An arginine on one helix of the target, a CdiI immunity protein domain-containing protein from an unclassified Amycolatopsis, meets both chains of the starting antibody Fv. A heavy-chain phenylalanine lies against it, and a light-chain glutamate pairs with its charge. Every complex described here is a model, and every binding outcome is a prediction drawn from those models rather than a measurement.

Target: MPMSRHFEDFLTAYCAAEEDLTDTAKILRQHPDSELAQRVRAEIDTVISDRLLTLDDARRLMSRTFRTPAEAAEWLAARRVEWFGP

Starting Fv: VH: EVKLVESGGGLGQPGGSLRLSCATSGFKNKRAPMNWARQPPGKALEWLGFIRHKNLGGTTEYSASVKGRFTISRDNSQGILYLQMNTLRAEDSATYYCAREFFGALAYWGQGTSVTVSS VL: DVLMTQTPLSLPVSLGDQASISCRFSQSVVNSNGNNFVEWYLQKSGQSPKLLIYKVPPGDSGVPDRFSGSGSGTDFTLKISRVEAEDLGVYYCFQNLHVPYTFGGGTKLEIK

Backbone model:
Amino acid sequence: MPMSRHFEDFLTAYCAAEEDLTDTAKILRQHPDSELAQRVRAEIDTVISDRLLTLDDARRLMSRTFRTPAEAAEWLAARRVEWFGP
Amino acid sequence: EVKLVESGGGLGQPGGSLRLSCATSGFKNKRAPMNWARQPPGKALEWLGFIRHKNLGGTTEYSASVKGRFTISRDNSQGILYLQMNTLRAEDSATYYCAREFFGALAYWGQGTSVTVSS
Amino acid sequence: DVLMTQTPLSLPVSLGDQASISCRFSQSVVNSNGNNFVEWYLQKSGQSPKLLIYKVPPGDSGVPDRFSGSGSGTDFTLKISRVEAEDLGVYYCFQNLHVPYTFGGGTKLEIK
């Protein structure tokens, strides 16, 4: 199952390598219990568990290079913890 | 400070054209999908369409009410959003808003620009 | 296209009342992961719409805790537990799962 359009646009707009991810974290952390934040968290969880973030997508969407799909998933897991807590 | 500013509104003629612009400031990146919406005086909001960043194909989608008459485009380098309005009709008279997406939600809105179409 | 009915069109209240606004869609706006794709907006007189789903931690300005959204599938509700003067205006629901995206017809929350 592919990543949703909204998630791909989110990665491109808010998670690209040239972005300050502190700014992205601010948007999500201001309203962590909102339905919007919960929607983002739920898709991140699916993307991690199903390994949907490919190396090609990381480069295309975010300009980020990973060595393995596991490394990309670990990167995203670290962002999930940073934005939403364990 | 995050800000979106629409411009280019004014008086149009039926069958004529207008081009609206939306300038953004306070955002470091210009990659978020951008949307247009409108509101006729005293009436409900109407979503008009969006455009995605070129890295996602630059694709557009439109409401049925404007498809084929309006074109959304963006200057990715300047982060300026455009709405080309052709074949204007009286029912196109409205305040036009641009909006920036966050995960599909319209999280940031401009203050609007007014368009009046009269014969 | 997703058809949407937003009710009521006008909702007169006294300050401190609970208010409830409903949206019904002709097809589901919940994706395969169970996420709903419904947003709520408030437009105060003379202003642009503002996204409402955000909650604010105690002590900060923003959308108060008295706003809550609920629903699933085709039926969604926005509740305001104790209406204050700053809550007055026109509320819109919005679905962003199915293109074309659609706004509801609006609900005017006003003092009786």

Binder residues are marked HC (heavy chain) or LC (light chain) and numbered sequentially along each chain; unmarked residues belong to the target, including that arginine, R39. Each mutant is made from and compared with the template, the best design so far.

Replacing K with N at HC position 30, in CDR-H1, is predicted to improve binding. Neither side chain holds a steady contact with the target, so the effect is probably indirect. HC R31 gains a hydrogen bond to the L61 backbone and HC N55 bonds to the R60 backbone, while HC N29 stops packing on E19. This mutant becomes the template.

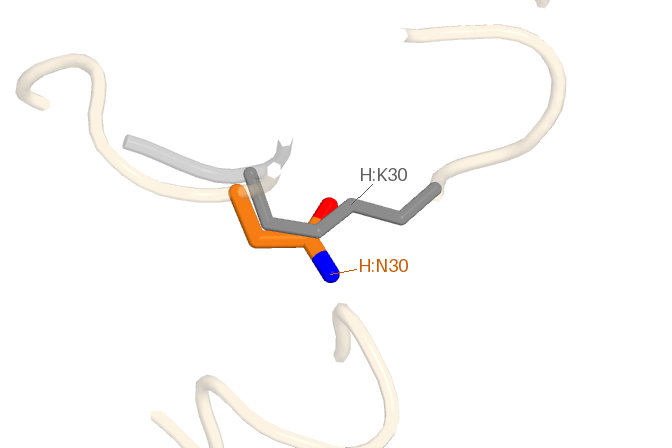
K to N at HC position 30, with the old side chain gray and the new one orange; target residues, blue in these close-ups, are too distant to appear here. Dashes in these pictures mark polar contacts in a single prediction; the text counts only contacts that most of the models share.

R to V at HC position 100, in CDR-H3, is expected to leave affinity about the same. The arginine hydrogen-bonds to Y14, which the short, nonpolar valine only grazes, and HC K28 loses its salt bridge with D23. These contacts seem dispensable here, but the template stays.

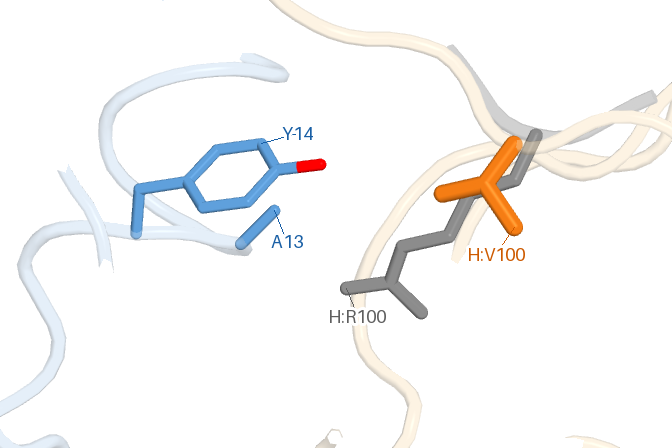
R to V at HC position 100, near target A13 and Y14.

Together, R to K at HC position 52 and F to Y at HC position 103 are predicted to destabilize the complex greatly. In the template, HC R52 of CDR-H2 packs on R5 and forms a salt bridge with D9, while HC F103 of CDR-H3 sits among H6, F7, F10, R39, V40 and E43. The mutant cannot be placed reliably on the target. Lysine lacks arginine's flat, branched tip, and tyrosine brings a hydroxyl to a partly hydrophobic pocket; either could be responsible.

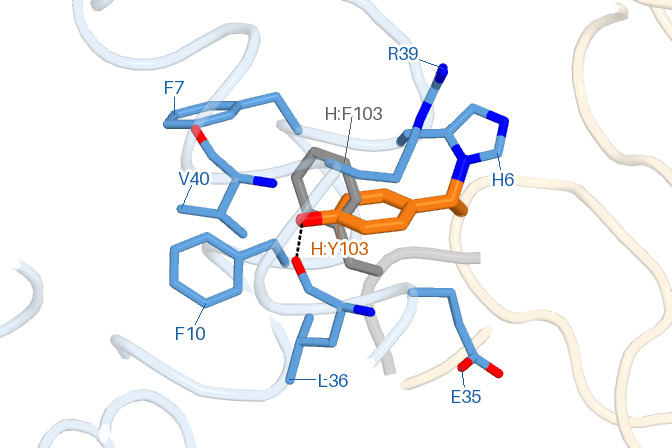
F to Y at HC position 103, with target H6, F7, F10, L36, R39 and V40.

A large drop in affinity is expected from R to S at HC position 31 with P to E at HC position 33, both in CDR-H1. Serine keeps none of the arginine's contacts, which include packing on T12 and A13 and a salt bridge with E18. The proline rested on D9, a poor neighbor for another acid. The binder shifts, and the new glutamate pairs with R59 instead.

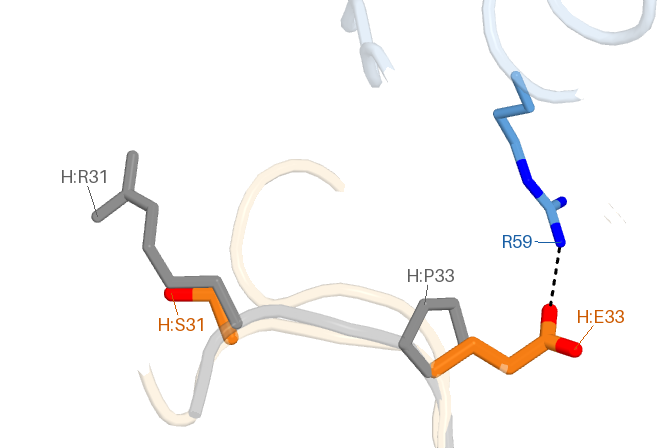
R to S at HC position 31 and P to E at HC position 33, with the old binder laid onto the new pose near target R59.

The mutant with P to F at HC position 33 and L to V at HC position 56 is predicted to impair binding severely. The proline packed on D9, and the CDR-H2 leucine on E8, D9, T12 and L61; now no dependable pose emerges. Phenylalanine may be too bulky or valine too short, but the pair does not separate these possibilities.

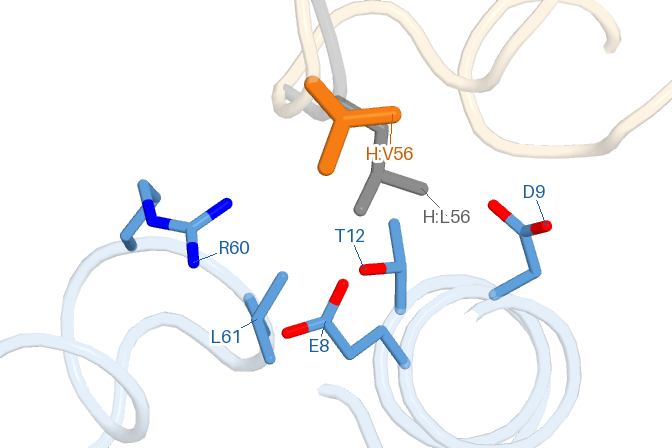
L to V at HC position 56, laid onto the earlier pose beside target E8, D9, T12, R60 and L61.

H to S at HC position 53, combined with F to Y at LC position 37, is expected to reduce affinity sharply. Serine gives up most of the CDR-H2 histidine's packing on T12, while the CDR-L1 tyrosine lies on H6 as phenylalanine did. HC R31 loses its bond to L61 but gains a salt bridge with E19. These modest changes do not explain so large an effect.

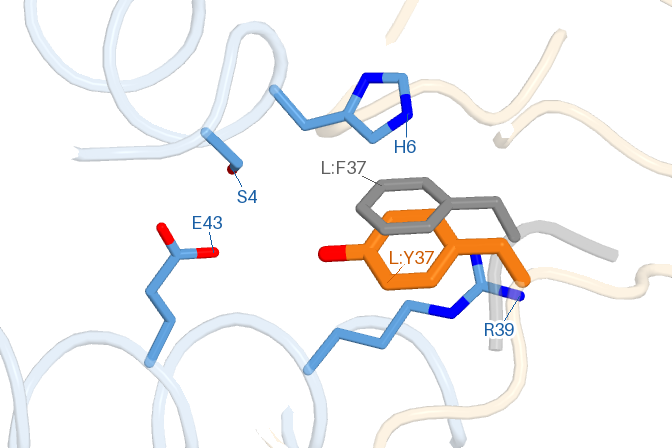
F to Y at LC position 37, with target S4, H6, R39 and E43.

Little change in predicted binding follows V to E at LC position 38, in CDR-L1. The valine's backbone hydrogen bond with R39 disappears, and the glutamate forms no salt bridge, although HC F103 picks up a backbone bond with R39. The added charge seems to find no partner, and the template is kept.

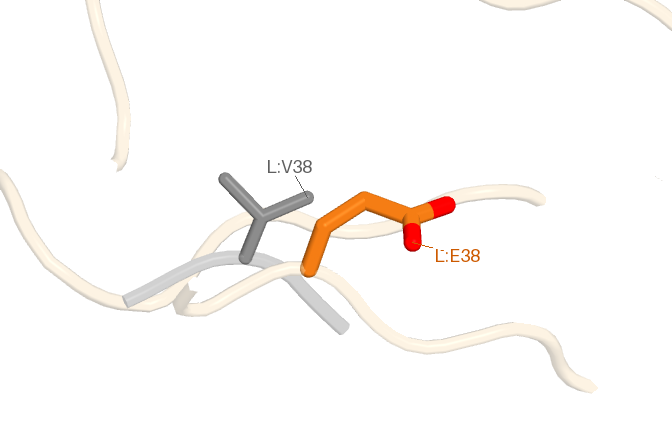
V to E at LC position 38, with no target residue close enough to draw.

With F to W at HC position 102 and S to T at LC position 32, the complex is predicted to be about as stable as before. Tryptophan keeps the CDR-H3 phenylalanine's contacts with F10, Y14, I27, L28 and L36 and also reaches V40. The CDR-L1 threonine loses the serine's faint touch on M1, and LC Y54 lets go of E35. The larger ring fits, yet the pair brings no net gain and is dropped.

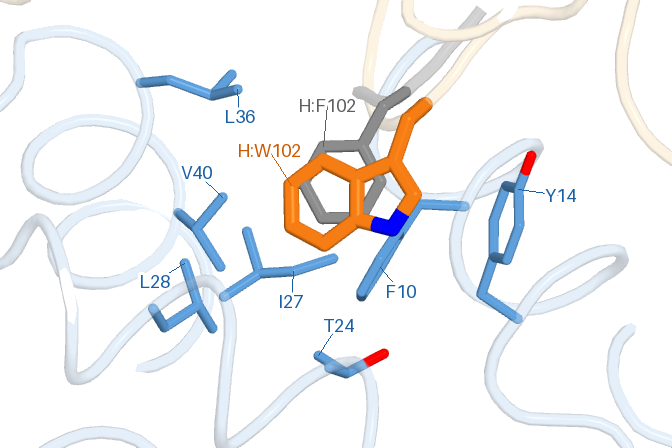
F to W at HC position 102, with target F10, Y14, I27, L28, L36 and V40.

F to D at HC position 102, together with Y to R at LC framework position 54, is expected to enhance affinity. Aspartate gives up most of the ring's hydrophobic contacts, keeping L36 and hydrogen-bonding to Y14. The tyrosine packed and backbone-bonded with E35, whereas arginine merely brushes D33 and Q38. Elsewhere, HC R31 gains a salt bridge with E19. The new polar bonds may offset the lost packing, though the contacts explain the gain poorly. Both replacements enter the template.

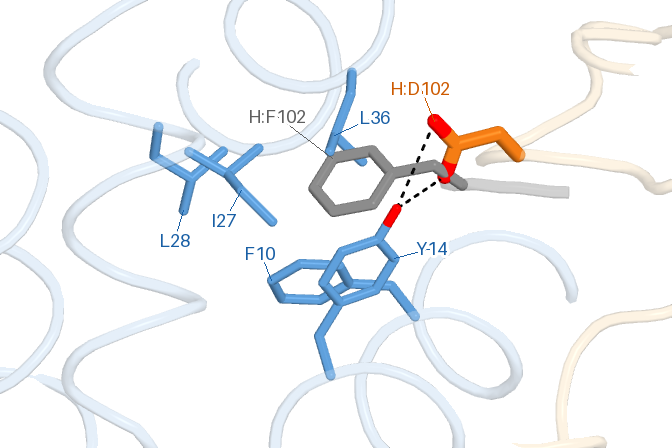
F to D at HC position 102, with target F10, Y14, I27, L28 and L36.

Pairing R to L at HC position 31 with L to Y at HC position 56 is predicted to destabilize the complex markedly. Leucine cannot reproduce the arginine's salt bridges with E18 and E19, and only skims A17. The binder adopts a different pose, with tyrosine on R64, T65 and F66, away from the old leucine's site by T12 and L61. Lost charge pairing, added bulk or both may dislodge it.

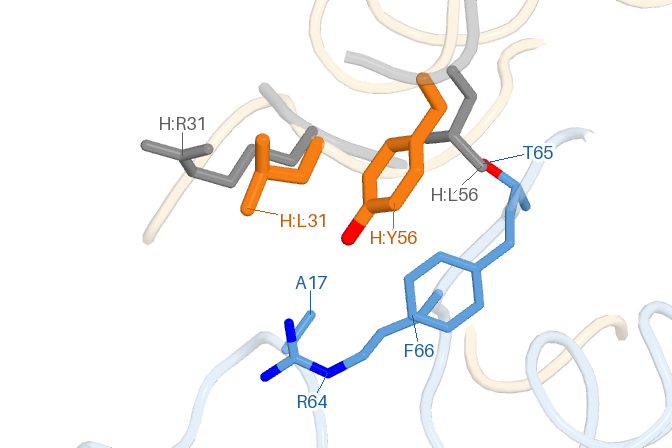
R to L at HC position 31 and L to Y at HC position 56, with the old binder laid onto the new pose near target A17, R64, T65 and F66.

A to M at HC position 105 and N to S at LC position 96 are jointly predicted to stabilize the complex. The CDR-H3 alanine hardly reached R39, whereas methionine's long, flexible side chain packs on E35 and L36. The CDR-L3 serine keeps the backbone bond with H6 but loses the one with R5. HC E101 loses both a hydrogen bond to H6 and an unfavorable approach to D9. Added packing and less repulsion may both help, and this mutant is the new template.

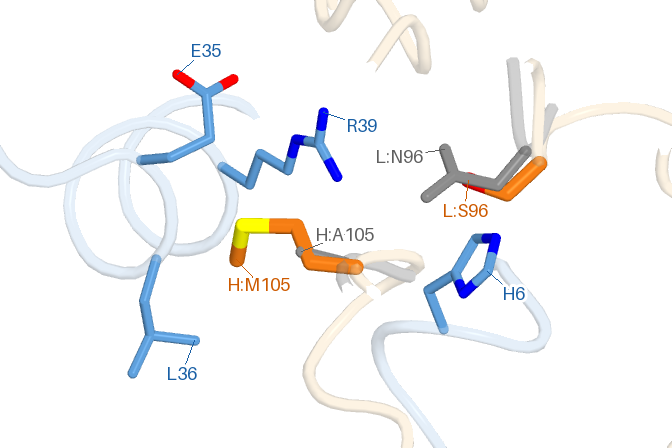
A to M at HC position 105 and N to S at LC position 96, with target H6, E35, L36 and R39.

Introducing R to P at HC position 31 and F to Y at HC position 103 is expected to reduce affinity drastically. Proline makes no lasting contact where arginine bridged to E18 and E19. The pose changes, and tyrosine leaves the pocket by F7, F10 and V40 for A16, E18 and the stretch from R60 to S63. Both positions figure in earlier large losses, but neither is tested alone.

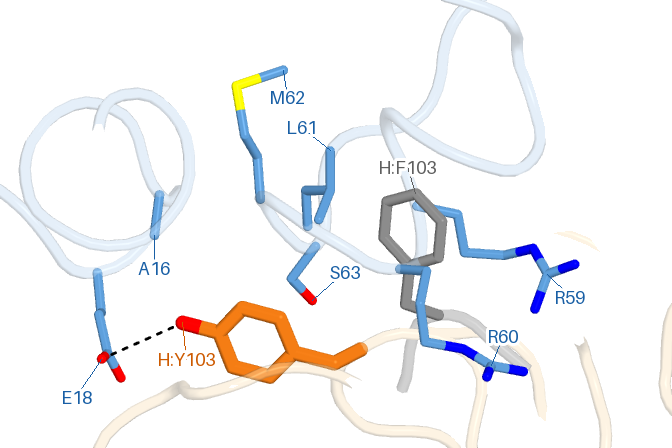
F to Y at HC position 103, with the old binder laid onto the new pose near target A16, E18 and R59 through S63.

Predicted affinity holds roughly steady with N to W at LC position 36 and P to G at LC position 58. Tryptophan preserves the CDR-L1 backbone bond with R39, which needs no particular side chain. Glycine loses the CDR-L2 proline's packing on H31, apparently a minor contact. The template is unchanged.

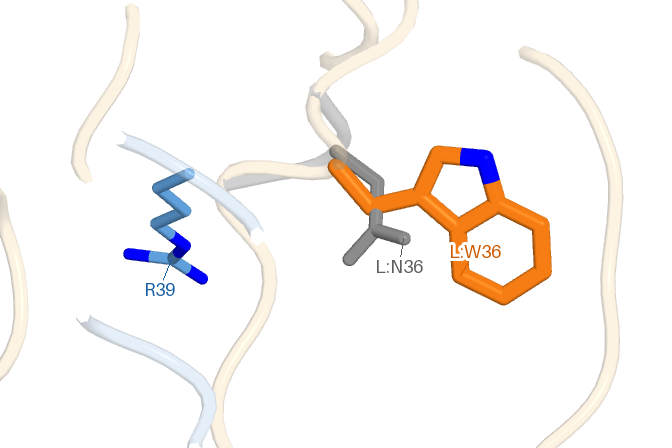
N to W at LC position 36, beside target R39.

N to S at HC position 29 plus P to D at LC position 58 is predicted to impair binding greatly. The CDR-H1 asparagine hydrogen-bonded to E19 and the A13 backbone; in the altered pose, serine only grazes E18. Aspartate loses the H31 contact, but so did glycine, so the shorter serine or the new negative charge is the likelier cause.

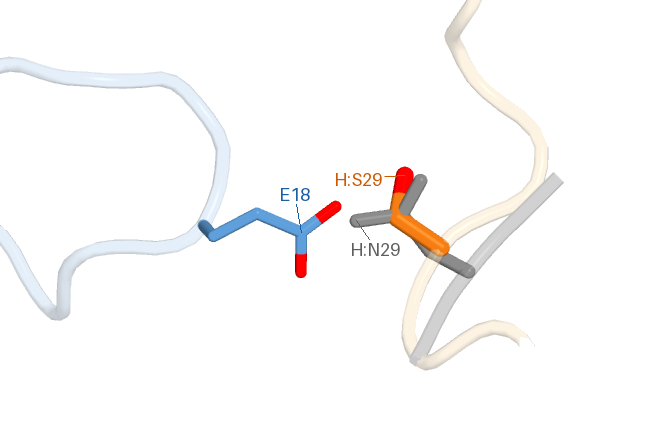
N to S at HC position 29, with the old binder laid onto the new pose near target E18.

V to Q at LC position 56 and L to E at LC position 97 are expected to have little effect on affinity. The CDR-L2 glutamine, like valine, scarcely meets H31, and the CDR-L3 glutamate retains the backbone bond with R5 without adding a salt bridge. Neither side chain appears to engage the target much, so the template stands.

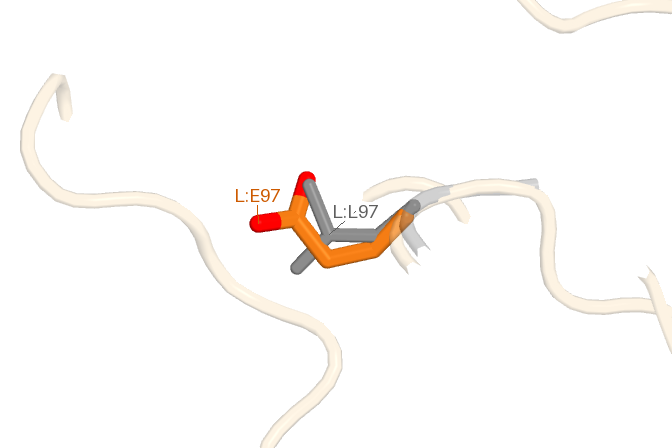
L to E at LC position 97, with no target residue close enough to draw.

The best design carries HC N30, D102 and M105 with LC R54 and S96. Its interface is modeled confidently, and it is predicted to bind far better than the starting Fv.

Final Fv: VH: EVKLVESGGGLGQPGGSLRLSCATSGFKNNRAPMNWARQPPGKALEWLGFIRHKNLGGTTEYSASVKGRFTISRDNSQGILYLQMNTLRAEDSATYYCAREDFGMLAYWGQGTSVTVSS VL: DVLMTQTPLSLPVSLGDQASISCRFSQSVVNSNGNNFVEWYLQKSGQSPKLLIRKVPPGDSGVPDRFSGSGSGTDFTLKISRVEAEDLGVYYCFQSLHVPYTFGGGTKLEIK

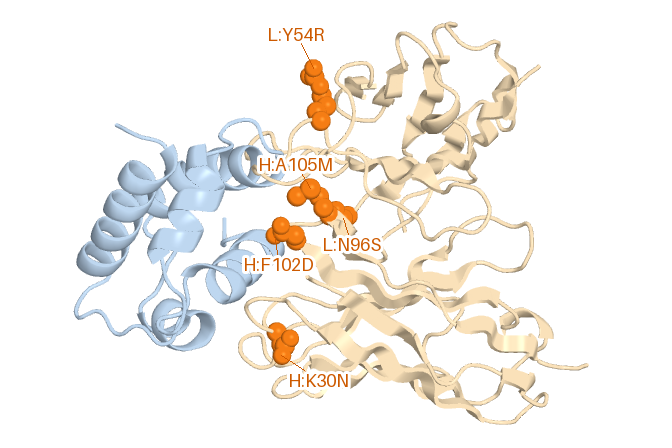
The final complex, with the target pale blue, the binder pale orange and the side chains that differ from the start as orange spheres.

The predictions favor a binder that meets the target's acidic patches with positive charge: HC R31 at E18 and E19, supported by the hydrogen bonds of HC N29, and HC R52 at E8 and D9. They favor phenylalanine at HC 103, among H6, F7, F10 and V40, with LC F37 and E39 holding R39. Close packing comes from HC P33 on D9, HC H53 and L56 on T12, and HC M105 on E35 and L36. HC 102 need not be aromatic, since an aspartate bonded to Y14 serves alongside LC R54. LC 36 and 97 bond through their backbones and tolerate quite different side chains.

The models argue against removing the charge at HC 31, putting tyrosine at HC 103, or resizing HC 33 and 56. All of that evidence comes from paired replacements, so each position's share remains uncertain.